# Fitting a helical minibinder to a DUF3168 protein

The surface this binder covered was a run of beta strands and neighbouring loops on a DUF3168 domain-containing protein, with aromatic side chains, small polar ones and acids lying close together. The 90-residue minibinder met it mainly with its first two helices. All structures and changes in binding described here came from computation, not from experiment.

Target sequence: MASGVVYDAVRAFLVDHWTETLIEFENEEFEQTAQQTWIAVEMSSSVYAQQSIGAEEQNRWDEVGTLWIHVMVPAGTGSSEARRLAKAVADLFRGARLMNDDLEFRDAAIGLGGRDEATGALWTLSVTVDWLRFEA

Starting binder: SREIRELVEQKEENKRRLMDILAADPDPAARARIKDLGSQMFLHHYRLRVSVAAGDEEQVQKNIAAFRAALASVRAAIPELRREYRARNH

Computed backbone of the complex, before any changes:
């Protein structure tokens, strides 16, 4: 799991800047109603960082991870809305720097969409955003 | 239940292992695959949570089986992802 300070920074950023849908955060109560479109957020981290050959001092690391954002839309409504929302949330993080520029967001990717066969009620599309946090 | 808690623990272990590879491997195809595997685990877990909240016992059992299968698939992919990483980095 991501460190608490990184999680808190991302949570605050989303609350402040994402107004198009409700947001489901990890381990928080979420009021679900029929016909909802929303995003669900999951963060993962590793304390190990990538190192470059011959540039060890210039490529120091502290914490790296992935921000997972799952766009949920009603099944049977096509994929256009989910794709628009996925791009919008990925764009929100593009170039964003948090925690006094110590938290950077890198590559974003939009994954495969699919109907949730188990419930039949949702169509989902996942977005991932790589992040890197430097410790002072 | 115990069964669901065990599945969540397996998900967290799989995710930890995937994140270790993701931190090391710069290959775009490998990174995309790892991210897809992580997303699959999340969606199966979410489906299970929804069916539990709805009290739909038949659907809960189907979702447990599906989540277990997805976790096993991810667990099997991890050593292959490591082997591929090592092959690319000599």
């Amino acid at each position: 799991m991501a460190s608490g300070v990184v999680y808190d920074a991302v949570r605050a950023f989303l609350v402040d800047h994402w107004t198009e849908t409700l947001i489901e955060f990890e381990n928080e109560e979420f009021e679900q109603t029929a016909q909802q479109t929303w995003i669900a957020v999951e963060m993962s981290s590793s304390v190990y960082a990538q190192q470059s050959i011959g540039a060890e001092e210039q490529n120091r690391w502290d914490e790296v991870g992935t921000l997972w954002i799952h766009v949920m839309v009603p099944a049977g409504t096509g994929s256009s809305e989910a794709r628009r929302l996925a791009k919008a949330v990925a764009d929100l993080f593009r170039g964003a720097r948090l925690m006094n520029d110590d938290l950077e967001f890198r590559d974003a990717a939009i994954g495969l969409g699919g109907r949730d066969e188990a419930t039949g009620a949702l169509w989902t599309l996942s977005v991932t955003v790589d992040w890197l946090r430097f410790e002072a | 239940s115990r069964e669901i808690r065990e599945l969540v623990e397996q998900k967290e272990e799989n995710k930890r292992r995937l994140m270790d590879i993701l931190a090391a491997d710069p290959d775009p195809a490998a990174r995309a695959r790892i991210k897809d595997l992580g997303s699959q685990m999340f969606l199966h877990h979410y489906r299970l949570r929804v069916s539990v909240a709805a009290g739909d016992e038949e659907q809960v059992q189907k979702n447990i089986a599906a989540f277990r299968a997805a976790l096993a698939s991810v667990r099997a992919a991890i050593p292959e992802l490591r082997r591929e990483y090592r092959a690319r980095n000599h």

Each step mutated the parent sequence, meaning the best design up to that point.

## Helix 2 across the strands

Step 1 changed L to Q at position 43, and the result was expected to be a much stronger binder. The leucine in helix 2 had simply rested against target T124. Glutamine kept that contact and added hydrogen bonds to target T124, S126 and the backbone of L112, while the binder shifted its pose. An amide probably suited this hydroxyl-bearing patch because it could pair with groups that leucine could only cover. The variant became the parent sequence.

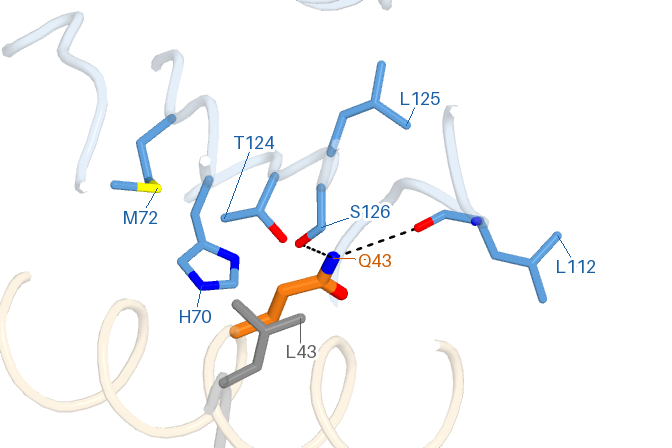
L to Q at position 43 near target L112, T124 and S126, with the old side chain gray, the new one orange and target residues blue. Here and below, any dashes link polar atoms that lie close in one sampled model; only those that persist from model to model count as bonds in the text.

Step 2, K to M at position 35, gave what was expected to be a much weaker binder. The lysine, also in helix 2, had lain against target W68 and T128 and formed a salt bridge with D130. Methionine has similar reach but no charge, and it settled against target A109 to G111, V127 and T128 in a shifted pose. Those contacts apparently could not replace the ion pair, and K35 stayed.

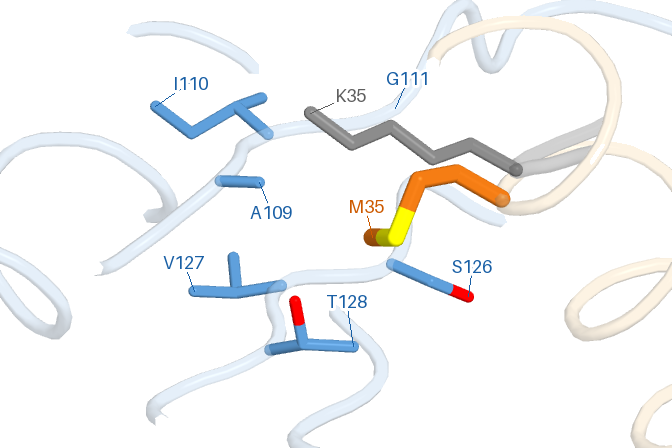
K to M at position 35, with the old binder laid onto the new pose beside target A109, I110, G111 and T128.

With F to M at position 42 in step 3, the design was expected to bind more strongly. Both side chains touched target E42, W68 and H70, and hydrogen bonds were actually lost elsewhere, including that from binder Q43 to target L112. A flexible methionine may have fitted more easily than a rigid ring, but the contacts did not explain the gain. M42 was carried forward.

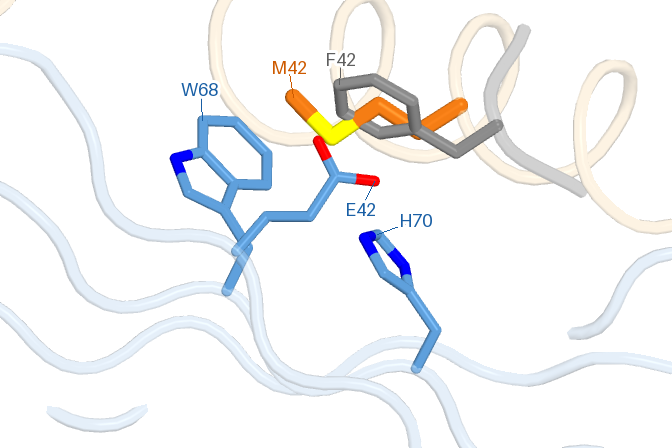
F to M at position 42, with target E42, W68 and H70.

## The charged contacts of helices 1 and 2

Step 4 swapped K to E at position 15, for a binder expected to be much weaker. This helix 1 lysine had formed salt bridges with target E26 and E42. With glutamate, no reliable binding pose emerged, plausibly because an acid now faced other acids. The mutation was dropped.

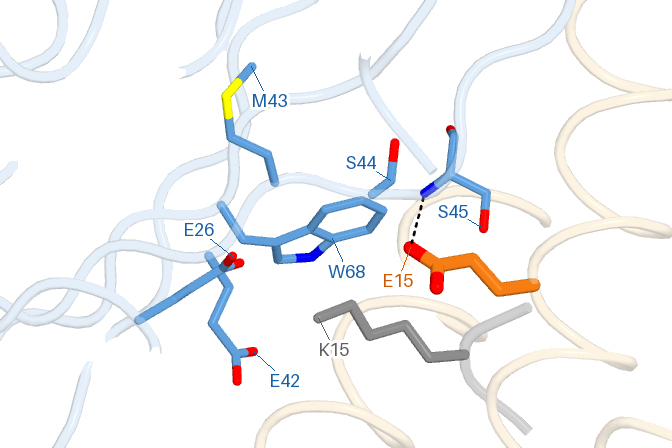
K to E at position 15, near target E26, E42 and W68.

Step 5 tried K to M at position 35 on the current parent sequence, and a much weaker binder was expected. The bridge to target D130 vanished as methionine moved toward G111 and S126 to T128. In the shifted pose, binder Q43 also lost its hydrogen bond to target S126, so the damage seemed to spread along the helix. The lysine remained.

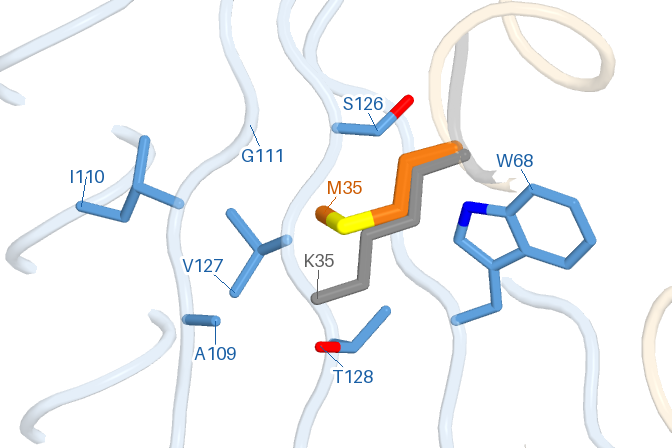
K to M at position 35, with the old binder laid onto the new pose near target G111, S126, V127 and T128.

Step 6 combined R to L at position 31 with Q to R at position 59; the pair was expected to make a much weaker binder and was not kept. In helix 2, R31 had formed its own salt bridge with target D130, whereas leucine found no lasting partner. In helix 3, the new arginine traded a contact with target G120 for a hydrogen bond to the T119 backbone. The missing bridge was a plausible cause, though the two effects could not be separated.

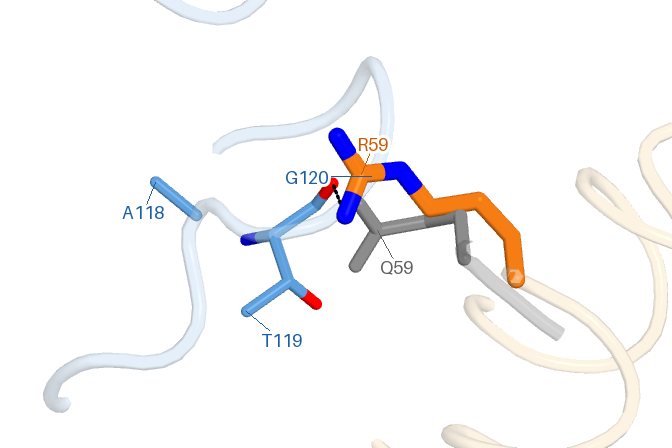
Q to R at position 59, beside target A118, T119 and G120.

In step 7, K to Q at position 15 came with N to S at position 63, and the variant was expected to be a weaker binder. Glutamine leaned on target W68 instead of bridging to E26 and E42. The serine in helix 3 only grazed target T119, where asparagine had made no consistent contact. Together with step 4, this suggested that position 15 needed a positive charge, although the serine may have contributed. Neither was retained.

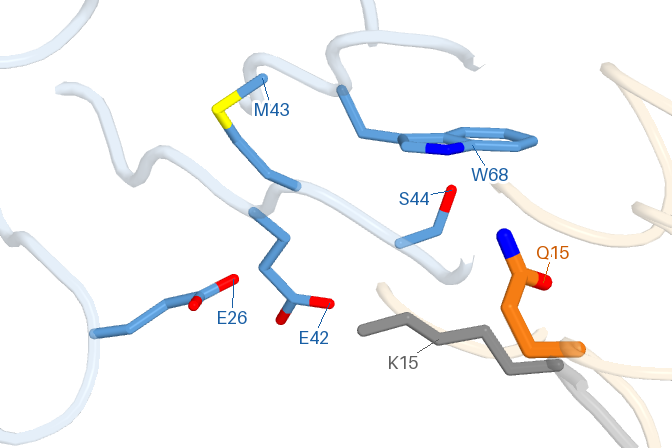
K to Q at position 15, with target E26, E42 and W68.

Step 8 paired K to M at position 35 with K to R at position 62. The expectation was a much weaker binder, so the parent sequence stood. Neither residue at position 62, in helix 3, held a contact with the target. Methionine again gave up target D130 for the area around G111 and V127, and the pose moved. That mutation alone had been enough for a similar drop in step 5.

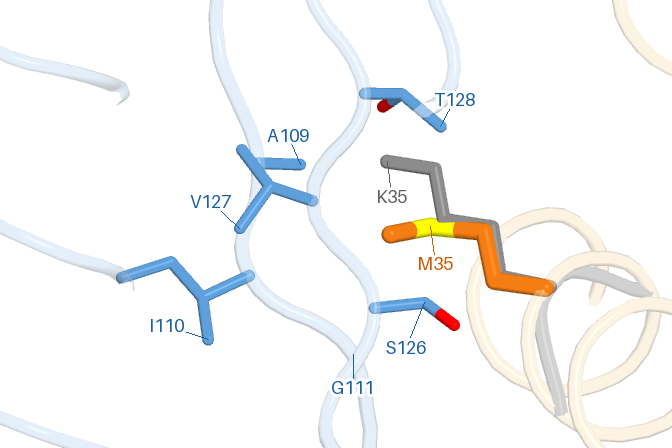
K to M at position 35, with the old binder laid onto the new pose next to target G111, S126, V127 and T128.

## The patch around target T124 and S126

Step 9 made Q to K at position 43, which was expected to yield a much weaker binder and was discarded. Glutamine had hydrogen-bonded to target T124 and S126, but the lysine variant could not be placed with confidence. Polarity alone was apparently insufficient: an amide both donates and accepts hydrogen bonds, while lysine only donates and brings a charge that is costly to bury.

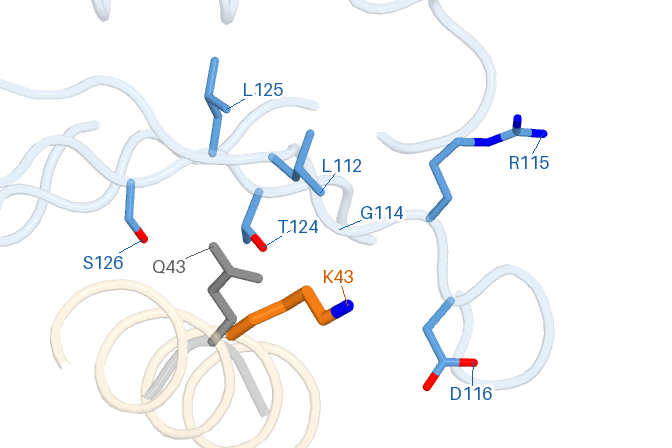
Q to K at position 43, with the variant laid onto the parent's pose near target R115, T124 and S126.

Reverting Q to L at position 43 in step 10 left a binder expected to be much weaker. Leucine touched target H70 and T124 but could not make the glutamine's hydrogen bonds. The pose shifted, and binder Y46 lost its hydrogen bond to target E42. This mirrored step 1, and Q43 was kept.

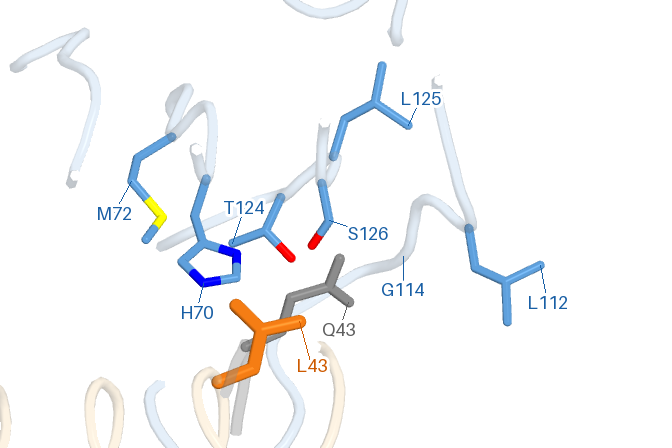
Q to L at position 43, with target H70, T124 and S126.

## The rim of the interface

Step 11 introduced R to K at position 49 and K to R at position 62, and this design was expected to be a stronger binder. The helix 2 lysine preserved the arginine's salt bridge with target E24 and added a contact with Q32. Elsewhere, binder D20 gained a hydrogen bond to target S46. Position 62 still had no stable partner, making position 49 the likelier source, though neither mutation was tested alone. Both entered the parent sequence.

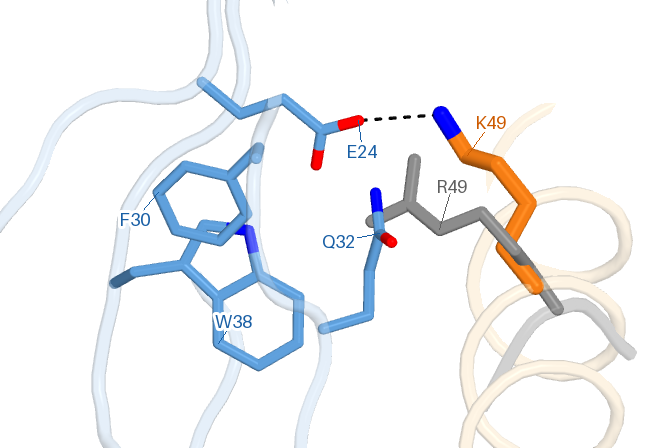
R to K at position 49, near target E24, Q32 and W38.

After R to P at position 31 in step 12, a weaker binder was expected. Like leucine before it, proline lost the salt bridge to target D130 and made no dependable contact of its own. Proline can also disturb a helix, but the lost ion pair was the simplest explanation fitting both variants. R31 stayed.

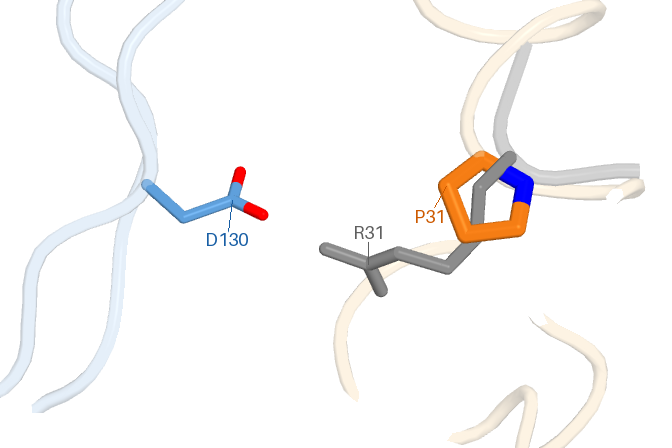
R to P at position 31, with target D130.

Step 13, R to I at position 62, was expected to leave binding about the same. Isoleucine reached target A118, where arginine had held nothing, while binder Q59 lost a hydrogen bond to the backbone of target T119. This peripheral position seemed tolerant of quite different chemistry. The parent sequence kept its arginine.

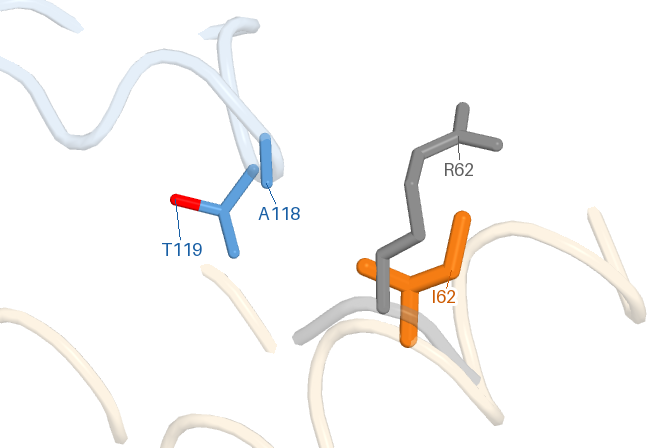
R to I at position 62, beside target A118 and T119.

## Along the length of helix 2

Step 14 applied K to M at position 35 to the updated parent sequence, and the product was expected to be a much weaker binder. Lysine had touched target T128 and paired with D130; with methionine, no trustworthy pose was found. The intervening mutations had evidently not made that charge dispensable, and it was retained.

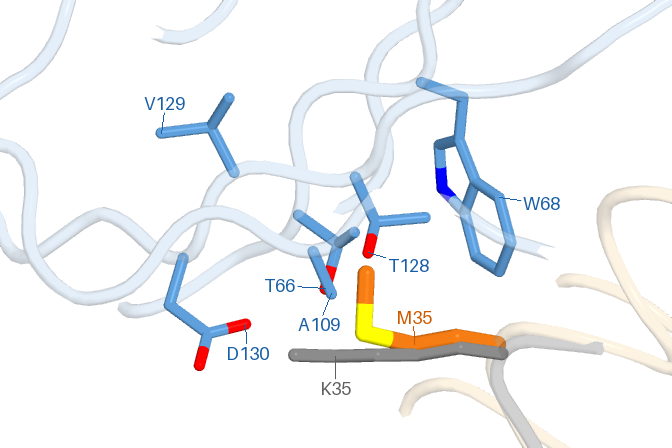
K to M at position 35, with the variant laid onto the parent's pose near target W68, T128 and D130.

Step 15 joined K to M at position 35 with Q to L at position 43. The double mutant was expected to be a much weaker binder and was set aside. With the bridge to target D130 and the hydrogen bonds to T124 and S126 gone, the binder moved. Methionine lay by target I110, G111 and S126 to T128, and leucine by T119 and L122. Both found surfaces to cover, but nonpolar contact probably could not locate the helix as the polar pairs had.

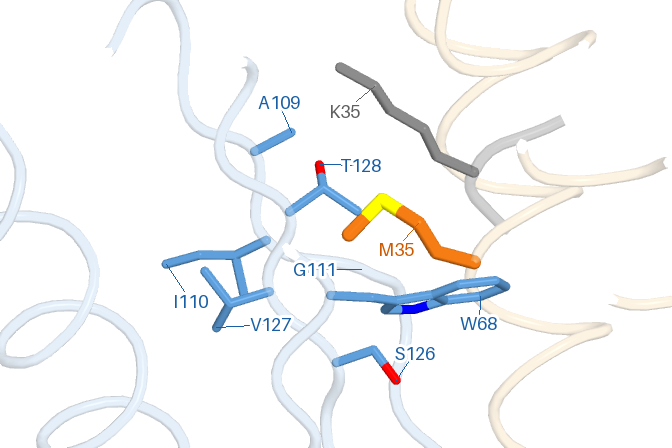
K to M at position 35, among target I110, G111, V127 and T128.

For step 16, K to T at position 49, the expected result was a much weaker binder. Short, uncharged threonine lost both the salt bridge to target E24 and the contact with Q32, and the pose changed. Arginine and lysine had each reached E24, suggesting that length and positive charge mattered here. K49 was preserved.

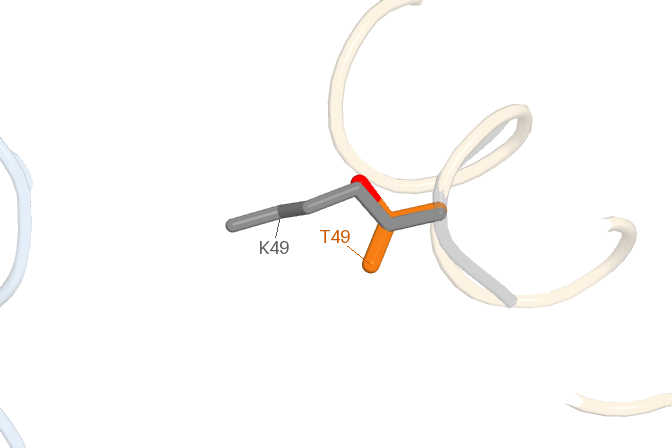
K to T at position 49, with the old binder laid onto the new pose and no target residue close enough to draw.

Step 17 changed R to L at position 47, giving a binder expected to be about as strong as the parent sequence. Arginine had touched target D116 and hydrogen-bonded to T124, whereas leucine rested on L122. The hydrophobic contact may have offset the lost polar one. The mutation was not adopted.

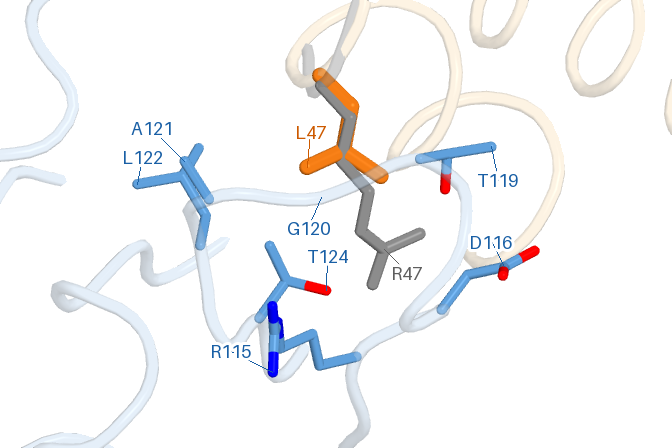
R to L at position 47, with target D116, L122 and T124.

With A to K at position 53 in step 18, no real change in binding was expected. Both residues touched target Q32, and the lysine formed no salt bridge despite nearby target E29 and E31. Extra charge without a settled partner seemed to add little, and alanine stayed.

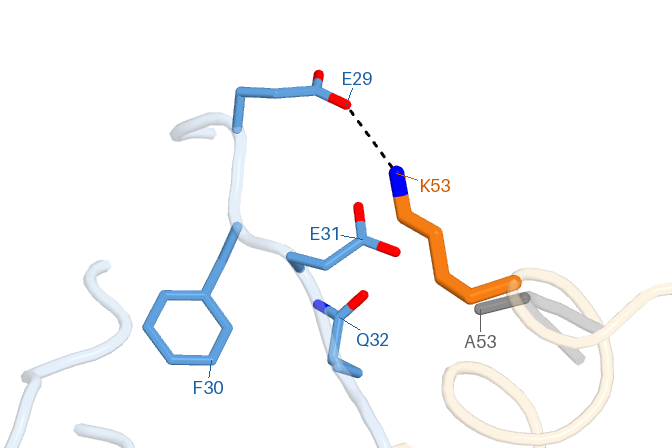
A to K at position 53, near target E29, E31 and Q32.

## What this target wants

The best design overall came from step 11. It carried L to Q at position 43, F to M at position 42, R to K at position 49 and K to R at position 62. Its modelled interface was confident, and it was expected to be a much stronger binder than the starting design.

Final binder: SREIRELVEQKEENKRRLMDILAADPDPAARARIKDLGSQMMQHHYRLKVSVAAGDEEQVQRNIAAFRAALASVRAAIPELRREYRARNH

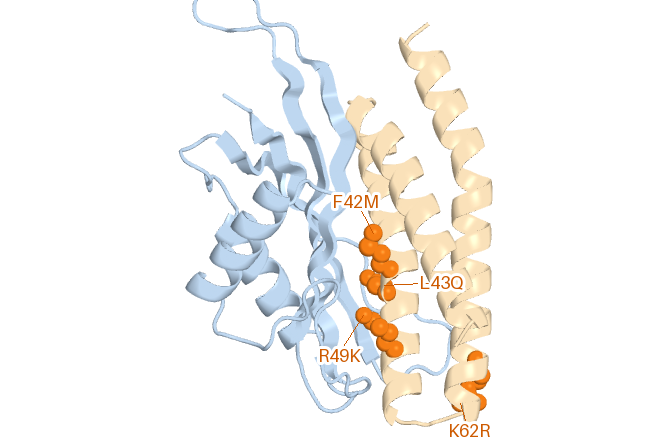
The final complex, with the target pale blue, the binder pale orange and side chains that differ from the start shown as orange spheres.

The predictions favored a neutral amide at binder position 43, bonded to target T124 and S126, beside a methionine at position 42 lying on target E42, W68 and H70. Binder M19, Y46 and V50 supplied further packing, though they were never varied.

Around that centre, the predictions favored long, positive side chains paired with target acids: binder K15 with E42, R31 and K35 with D130, and K49 with E24. Binder positions 47, 53 and 62 tolerated the substitutions tried. The changes to avoid were leucine or lysine at position 43, an acid at position 15, and uncharged replacements for those four salt-bridging residues, even ones that found new surface to touch.